Engineer: The target is the HTH-type transcriptional regulator and antitoxin HigA from Rhodospira.

Target sequence: MPPVTVHPIRTDADHRAALARIEHLMAADTPADDDELTVLAALVEDWEDRHIPMAPPEPLAAIRFRMEQQGLTLDDLAPLLGGQARAEDVLAGRRDLTVPMIRALRDHLGIPADVLIGHGPASAA

Starting nanobody, numbered sequentially: QVQLQESGGGLVQPGGSLRLSCAASGLSSSLSALSWYRQAPGKERELVATTLGSGSYAQYADSVKGRFTISRDNAKNTVSLQMNSLKPEDTAVYYCNLYQVVDDDEYEYWGQGTQVTVSS

Predicted complex (target, then binder):
């Protein structure tokens, strides 16, 4: 597996660049970029936890809000989150969102990826 | 192995209607996201409509809202697109798409496409 080259986030400019890179990789819609996305999400979360006066919206709260707003059920999310059991685990916080799940939520429910990445699976490391 | 087969395309005059159908076979799970995409000549493929596992949710591209209706029948493993008030701009090849995440892997399947032509 080839290494992924990333830079630490030390400044507001580094943060903006990392977000732009994430957005680009998500738009490319290829599974080959998942390792880079995972590392970038972790770096962004770490920087935001240290430098932003208010926490970003919690990703699960954003999903629950969209579900309430649109009348969605667990069965509606199941194809996006790996099946009913996995979707239940994700919504309960027992399982992290993966990059494929984030892409699916963005594409099929219109939830912005930057909202979902703030507390995504990479941040659990 | 999942296979998707579209039908119902054809030639229609502006203002007319068509109903597209997509039959899915080889599914190992009863739940999936089912969508219609279209690609006009010289343009990128674009999402037209999507529905989710229950069939009660639908999202549409702005250009087709109020004119197109997606529906699914989980007992028959079919998804349909009712297209009303058709315009020449709707001319494209329409593709059925099935999407699901299984065991943290994405699976995406496409049909062969069906031509829709709106012309006088």
């Amino acid at each position: 597996m080839p290494p992924v080259t990333v830079h630490p986030i030390r400044t507001d400019a580094d943060h903006r660049a990392a977000l732009a890179r994430i957005e680009h990789l998500m738009a490319a819609d290829t599974p080959a970029d998942d390792d880079e996305l995972t590392v970038l999400a972790a770096l962004v979360e770490d920087w935001e936890d240290r430098h932003i006066p208010m926490a970003p919206p919690e990703p699960l709260a954003a999903i629950r809000f969209r579900m309430e707003q649109q009348g969605l059920t667990l069965d509606d999310l199941a194809p996006l989150l790996g099946g009913q059991a996995r979707a239940e685990d994700v919504l309960a916080g027992r399982r992290d969102l993966t990059v494929p799940m984030i892409r699916a939520l963005r594409d099929h429910l219109g939830i912005p990826a930057d909202v979902l990445i703030g507390h995504g699976p990479a941040s659990a490391a | 192995q999942v296979q998707l087969q579209e039908s119902g395309g054809g030639l229609v005059q502006p203002g007319g209607s068509l109903r597209l159908s997509c039959a899915a076979s080889g599914l190992s799970s009863s739940l999936s996201a089912l969508s219609w995409y279209r690609q006009a000549p010289g343009k990128e493929r674009e999402l037209v409509a999507t529905t989710l596992g229950s069939g009660s949710y639908a999202q549409y591209a702005d250009s087709v809202k109020g004119r197109f209706t997606i529906s699914r029948d989980n007992a028959k493993n079919t998804v349909s697109l009712q297209m009303n008030s058709l315009k020449p701009e709707d001319t494209a090849v329409y593709y059925c798409n099935l999407y699901q995440v299984v065991d943290d892997d994405e699976y995406e399947y496409w049909g062969q496409g069906t031509q829709v032509t709106v012309s006088s």

Analyst: Every structure and binding outcome here is a computational prediction rather than a measurement.

Engineer: What does Gly53Pro do in the nanobody's CDR2?

Analyst: This mutant is expected to be a much stronger binder. Glycine only grazes the target's Asp75, Asp76 and Pro79, whereas proline rests against them. The ring probably fills space and stiffens the loop, outweighing a lost backbone hydrogen bond between binder Val101 and target Gly82. This becomes the best design so far.

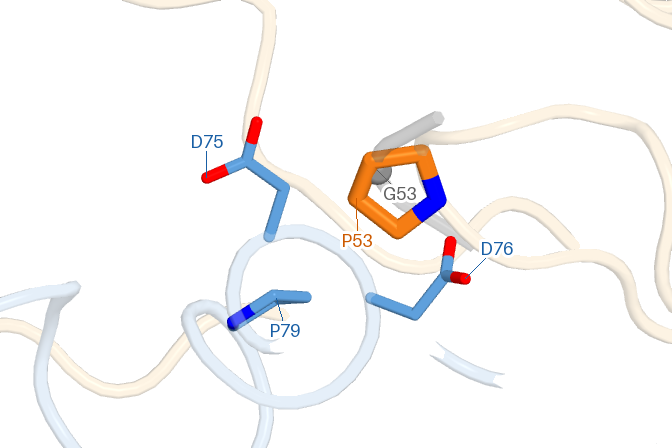
Gly53Pro beside target Asp75, Asp76 and Pro79, with the old side chain gray, the new one orange and target residues blue. These views use one predicted model apiece and draw its polar contacts as dashes; some don't hold up in repeat predictions, and the text doesn't count them.

Engineer: What about Pro53Tyr together with Tyr99Val in CDR3?

Analyst: That pair is expected to make a far weaker binder. Tyr53 hydrogen-bonds to target Asp76 through the backbone but loses proline's packing with Asp76 and Pro79. Tyr99 lies against the target's Leu80, Ala104 and His108, while the smaller valine only skims Pro79 and His108. The pose shifts and other contacts go, so neither substitution can be blamed alone.

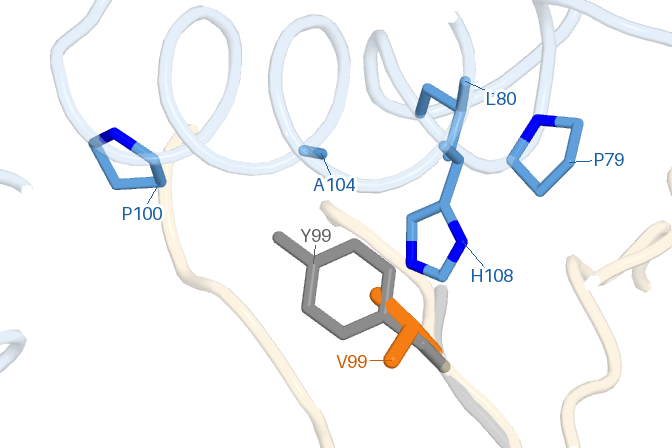
Tyr99Val with target Pro79, Leu80, Ala104 and His108.

Engineer: And Tyr99Phe with Ser32Val in CDR1, keeping Pro53?

Analyst: The mutant is expected to be a stronger binder, and both substitutions carry forward. Phenylalanine keeps the contacts with target Leu80, Ala104 and His108, suggesting that this largely nonpolar patch needs no hydroxyl. Val32, like serine, hardly reaches target Pro79, and binder Asp103 gains packing against target Arg86. These small differences don't reveal which substitution helps.

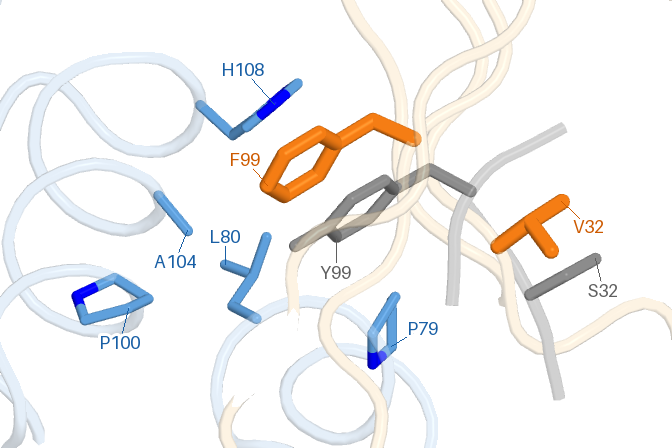
Tyr99Phe and Ser32Val with target Pro79, Leu80, Ala104 and His108.

Engineer: How does Thr50Asn in CDR2 compare?

Analyst: It is expected to bind about as well, so Thr50 stays. Threonine touches and hydrogen-bonds to target His108. Asparagine gives up the packing and bonds to that residue's backbone, apparently an even trade.

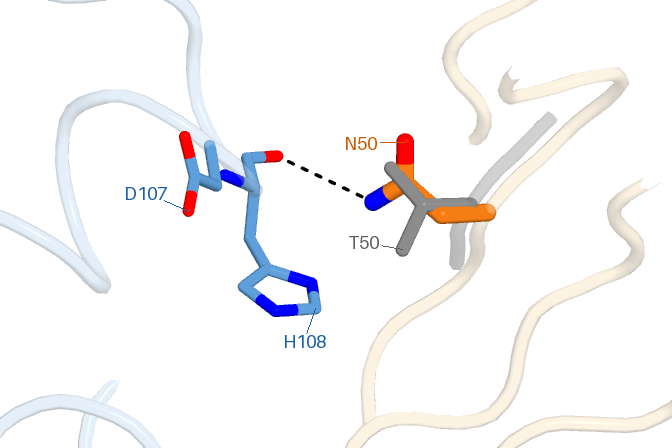
Thr50Asn near target Asp107 and His108.

Engineer: What happens with Leu52Lys, also in CDR2?

Analyst: A much weaker binder is expected. Leucine nestles against the target's Asp76 and Leu80, but with lysine no reliable binding arrangement emerges. Despite the nearby aspartate, a charge is probably costly in this hydrophobic spot.

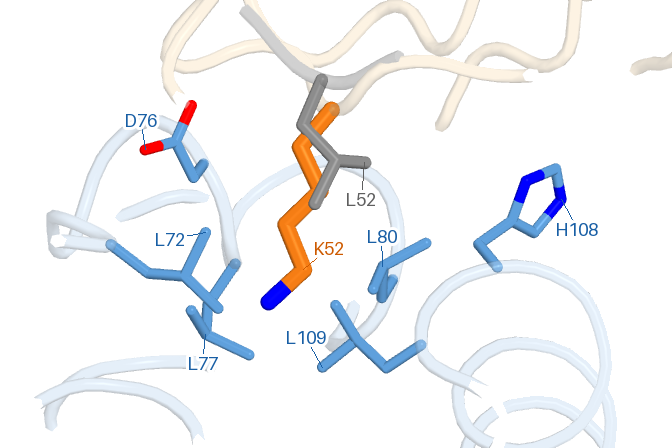
Leu52Lys laid onto the earlier design's pose, near target Leu72, Asp76, Leu80 and Leu109.

Engineer: What does Val101Ile do in CDR3?

Analyst: It is expected to give a stronger binder. Isoleucine retains valine's contacts with target Leu80, Gly82 and Pro100 and also reaches Met101. Its backbone still bonds to Pro79, while its other backbone partner switches from Gly82 to Gly83. The extra carbon plausibly fills the nonpolar surface better, and this is now the best design so far.

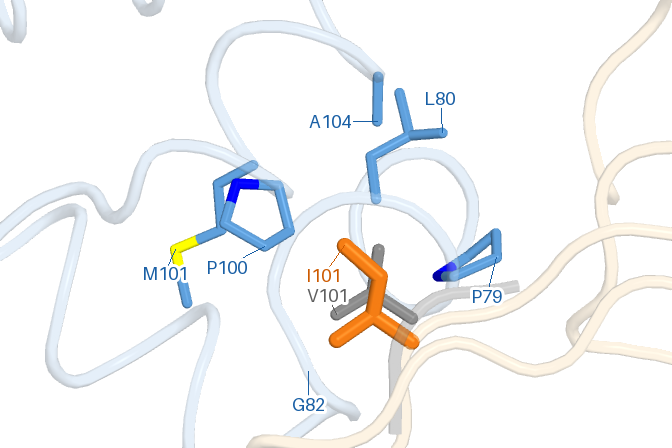
Val101Ile with target Pro79, Leu80, Gly82, Pro100 and Met101.

Engineer: With Ile101 in place, how does Leu52Trp fare?

Analyst: This one is expected to be a far weaker binder. Leu52 now sits against target Asp76, Leu80 and Leu109, and tryptophan leaves the complex without a dependable model. It is hydrophobic, but likely too bulky for that space.

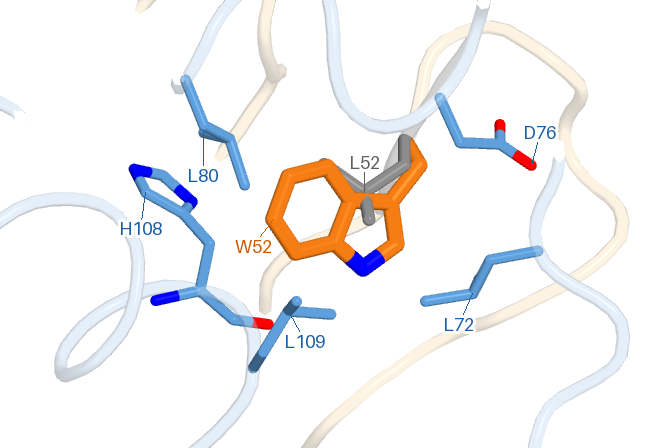
Leu52Trp placed on the earlier design's pose, among target Leu72, Asp76, Leu80 and Leu109.

Engineer: And Asp103Gly in CDR3?

Analyst: Predicted binding is essentially unchanged, and Asp103 is kept. Glycine loses the salt bridge, packing and backbone hydrogen bond with target Arg86, but preserves the backbone bond to Gly82. Binder Asp104 still pairs with Arg86, which may explain why the loss matters so little.

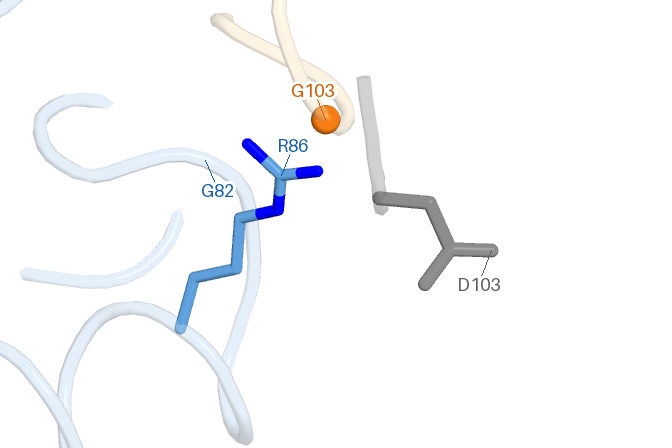
Asp103Gly beside target Gly82 and Arg86.

Engineer: What about Leu52Tyr combined with Ser54Arg in CDR2?

Analyst: Together they are expected to make a much weaker binder, with no trustworthy pose. The substitutions replace leucine's snug fit and a serine that hydrogen-bonds to target Asp76 through both side chain and backbone. Tyrosine may crowd the site as tryptophan seems to, but arginine's share is unknown.

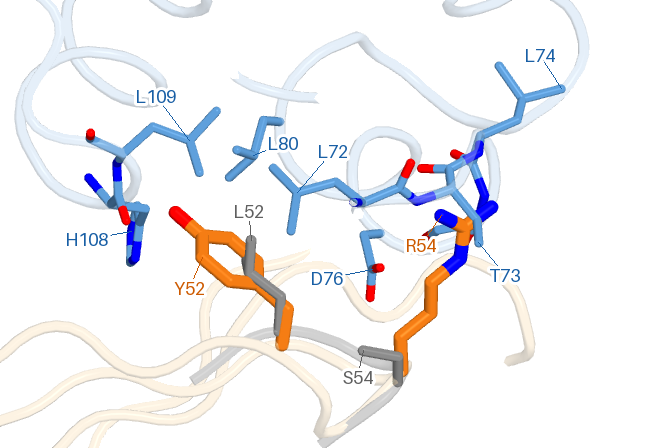
Leu52Tyr and Ser54Arg overlaid on the earlier design's pose, near target Leu72, Asp75, Asp76 and Leu80.

Engineer: How about Leu52Ile?

Analyst: The mutant is expected to be a comparable binder, so leucine remains. Isoleucine keeps target Asp76 and Leu109 and exchanges Leu80 for Leu72. Binder Tyr57 loses its Leu72 contact and moves its hydrogen bond from the backbone of target His108 to that of Leu109. A similarly sized aliphatic residue seems to fit with small adjustments.

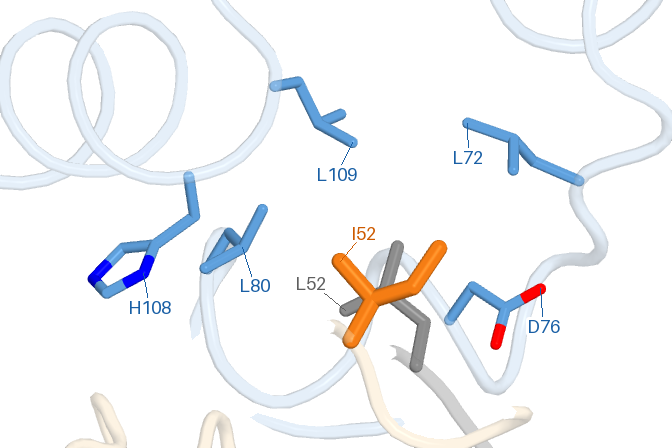
Leu52Ile with target Leu72, Asp76, Leu80 and Leu109.

Engineer: And Leu52Val alongside Ala33Ser in CDR1?

Analyst: Binding is predicted to be about the same, and neither is adopted. Valine touches target Leu72 and Asp76 but leaves Leu80 and Leu109. Serine only brushes target His108, which alanine lies against, and binder Tyr57 loses its bond to the His108 backbone. The contacts don't explain why these losses are tolerated, though both residues are small enough to avoid crowding.

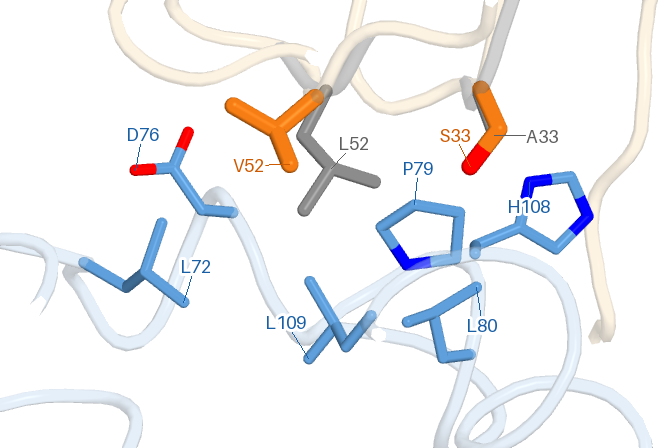
Leu52Val and Ala33Ser with target Leu72, Asp76, Leu80 and His108.

Engineer: What does Ala33Gln do by itself?

Analyst: It is expected to be a weaker binder. Glutamine keeps the contact with target His108 and adds a hydrogen bond, but binder Thr50 loses its hold on that histidine. Binder Leu31 also trades target Gln84 for Ala78. The longer side chain may disturb its neighbors more than the new bond repays.

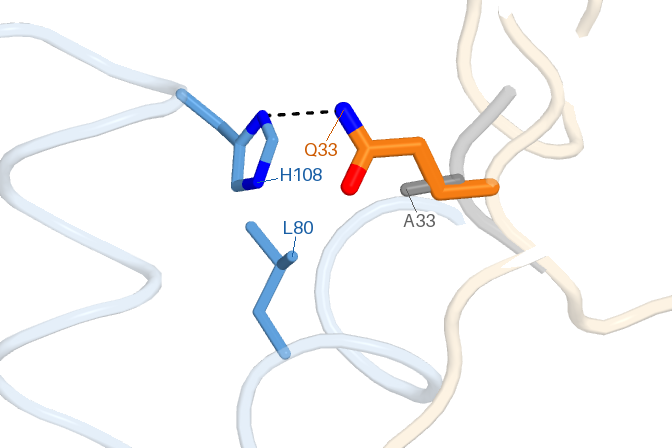
Ala33Gln near target Leu80 and His108.

Engineer: What about Tyr57Phe in CDR2?

Analyst: Neither a stronger nor a weaker binder is expected, and Tyr57 stays. The ring still covers target Gln70, Leu72 and Leu109. Its hydrogen bond to the His108 backbone disappears, as does binder Thr50's bond to that residue, suggesting that ring packing matters more than those bonds.

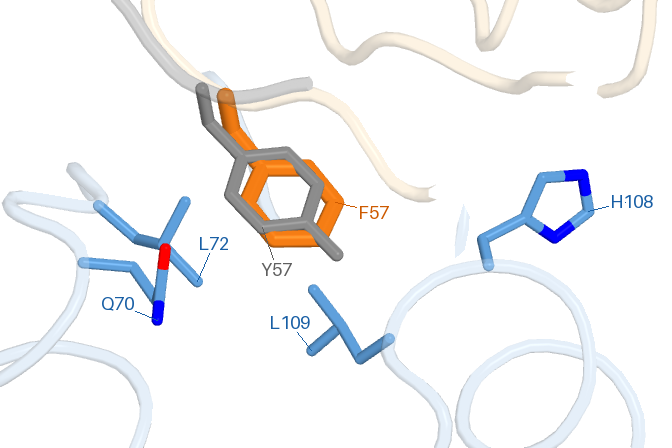
Tyr57Phe with target Gln70, Leu72, His108 and Leu109.

Engineer: How does Leu52Lys behave now that the binder carries Ile101?

Analyst: Again it is expected to be a much weaker binder. No credible pose replaces leucine's fit against target Asp76, Leu80 and Leu109. The CDR3 gain apparently cannot offset a charge among these leucines.

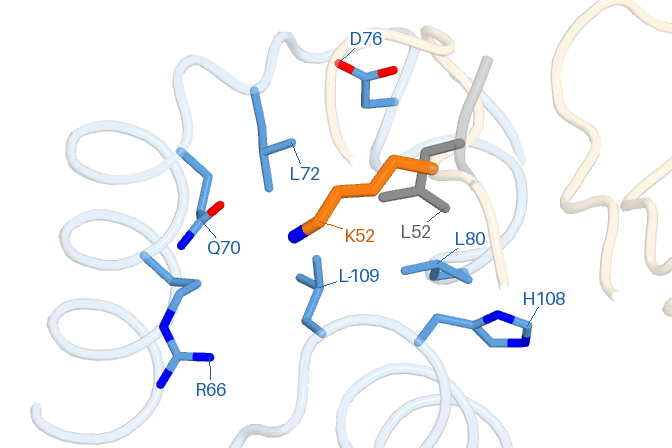
Leu52Lys set onto the earlier design's pose, near target Leu72, Asp76, Leu80 and Leu109.

Engineer: And Pro53Ala with Ile101Val?

Analyst: The pair is expected to give a far weaker binder. Alanine keeps target Asp75 and gains a backbone hydrogen bond to Asp76, but loses packing with Asp76 and Pro79. Valine gives up target Met101. Binder Thr50, Leu52 and Gln59 also lose links to target His108, Leu109 and Gly110, respectively. The earlier valine-to-isoleucine difference is smaller than this drop, so losing proline probably contributes too.

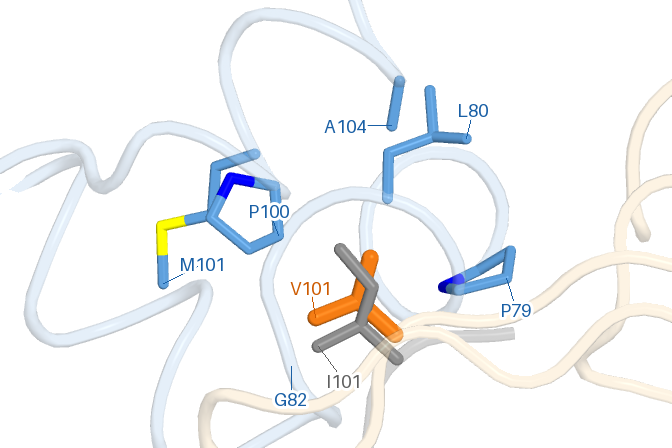
Ile101Val with target Pro79, Leu80, Gly82, Pro100 and Met101.

Engineer: What does Ile101Pro do?

Analyst: It is expected to be a much weaker binder. Proline touches target Pro79 and Gly82 but loses Leu80, Pro100 and Met101, along with the backbone hydrogen bonds to Pro79 and Gly83. Binder Asp103's backbone bond to Gly82 goes too. Proline has no amide hydrogen to donate and restricts the chain, which likely disrupts this backbone pairing.

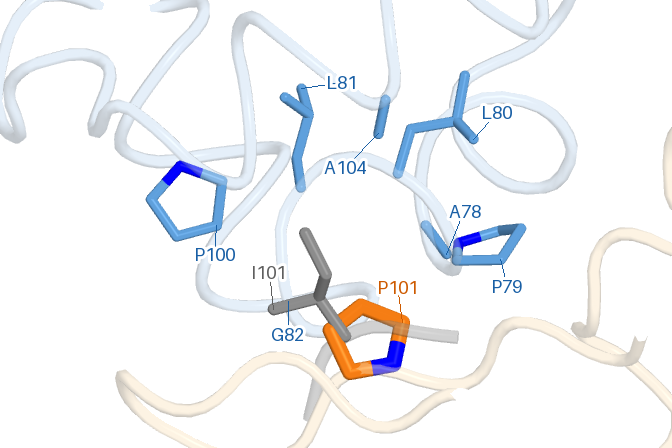
Ile101Pro with target Pro79, Leu80, Gly82 and Pro100.

Engineer: Which design comes out best overall?

Analyst: The one carrying Ser32Val, Gly53Pro, Tyr99Phe and Val101Ile. It is expected to be a much stronger binder than the starting nanobody, and its interface is modelled with confidence.

Final sequence: QVQLQESGGGLVQPGGSLRLSCAASGLSSSLVALSWYRQAPGKERELVATTLPSGSYAQYADSVKGRFTISRDNAKNTVSLQMNSLKPEDTAVYYCNLFQIVDDDEYEYWGQGTQVTVSS

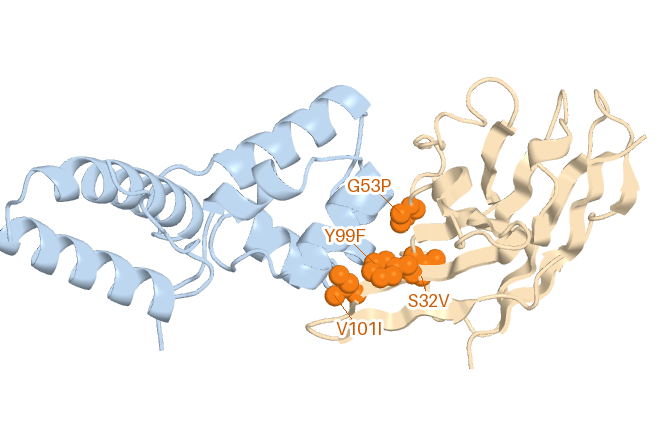
The whole final complex, with the target pale blue, the binder pale orange and side chains that differ from the start as orange spheres.

Engineer: So what does this target want from a binder?

Analyst: The predictions favor close, mostly nonpolar packing around the target's Asp75 to Leu80 and Pro100 to Leu109. In CDR2, that means proline at 53 against target Asp75, Asp76 and Pro79, a modest aliphatic residue such as leucine or isoleucine at 52, and an aromatic ring at 57. Binder Ser54 hydrogen-bonds to target Asp76, though its value is never isolated.

In CDR3, they favor phenylalanine at 99, over target Leu80, Ala104 and His108, and isoleucine at 101, with its backbone free to pair with the target's. Binder Asp104 and Glu106 meet target Arg86 and Arg103, while the Asp103 side chain and Tyr57 hydroxyl appear dispensable. Binder position 33 seems best kept small.

The predictions argue against lysine or large aromatics at 52, glutamine at 33, proline at 101, and combinations that remove Pro53 while shrinking 99 or 101.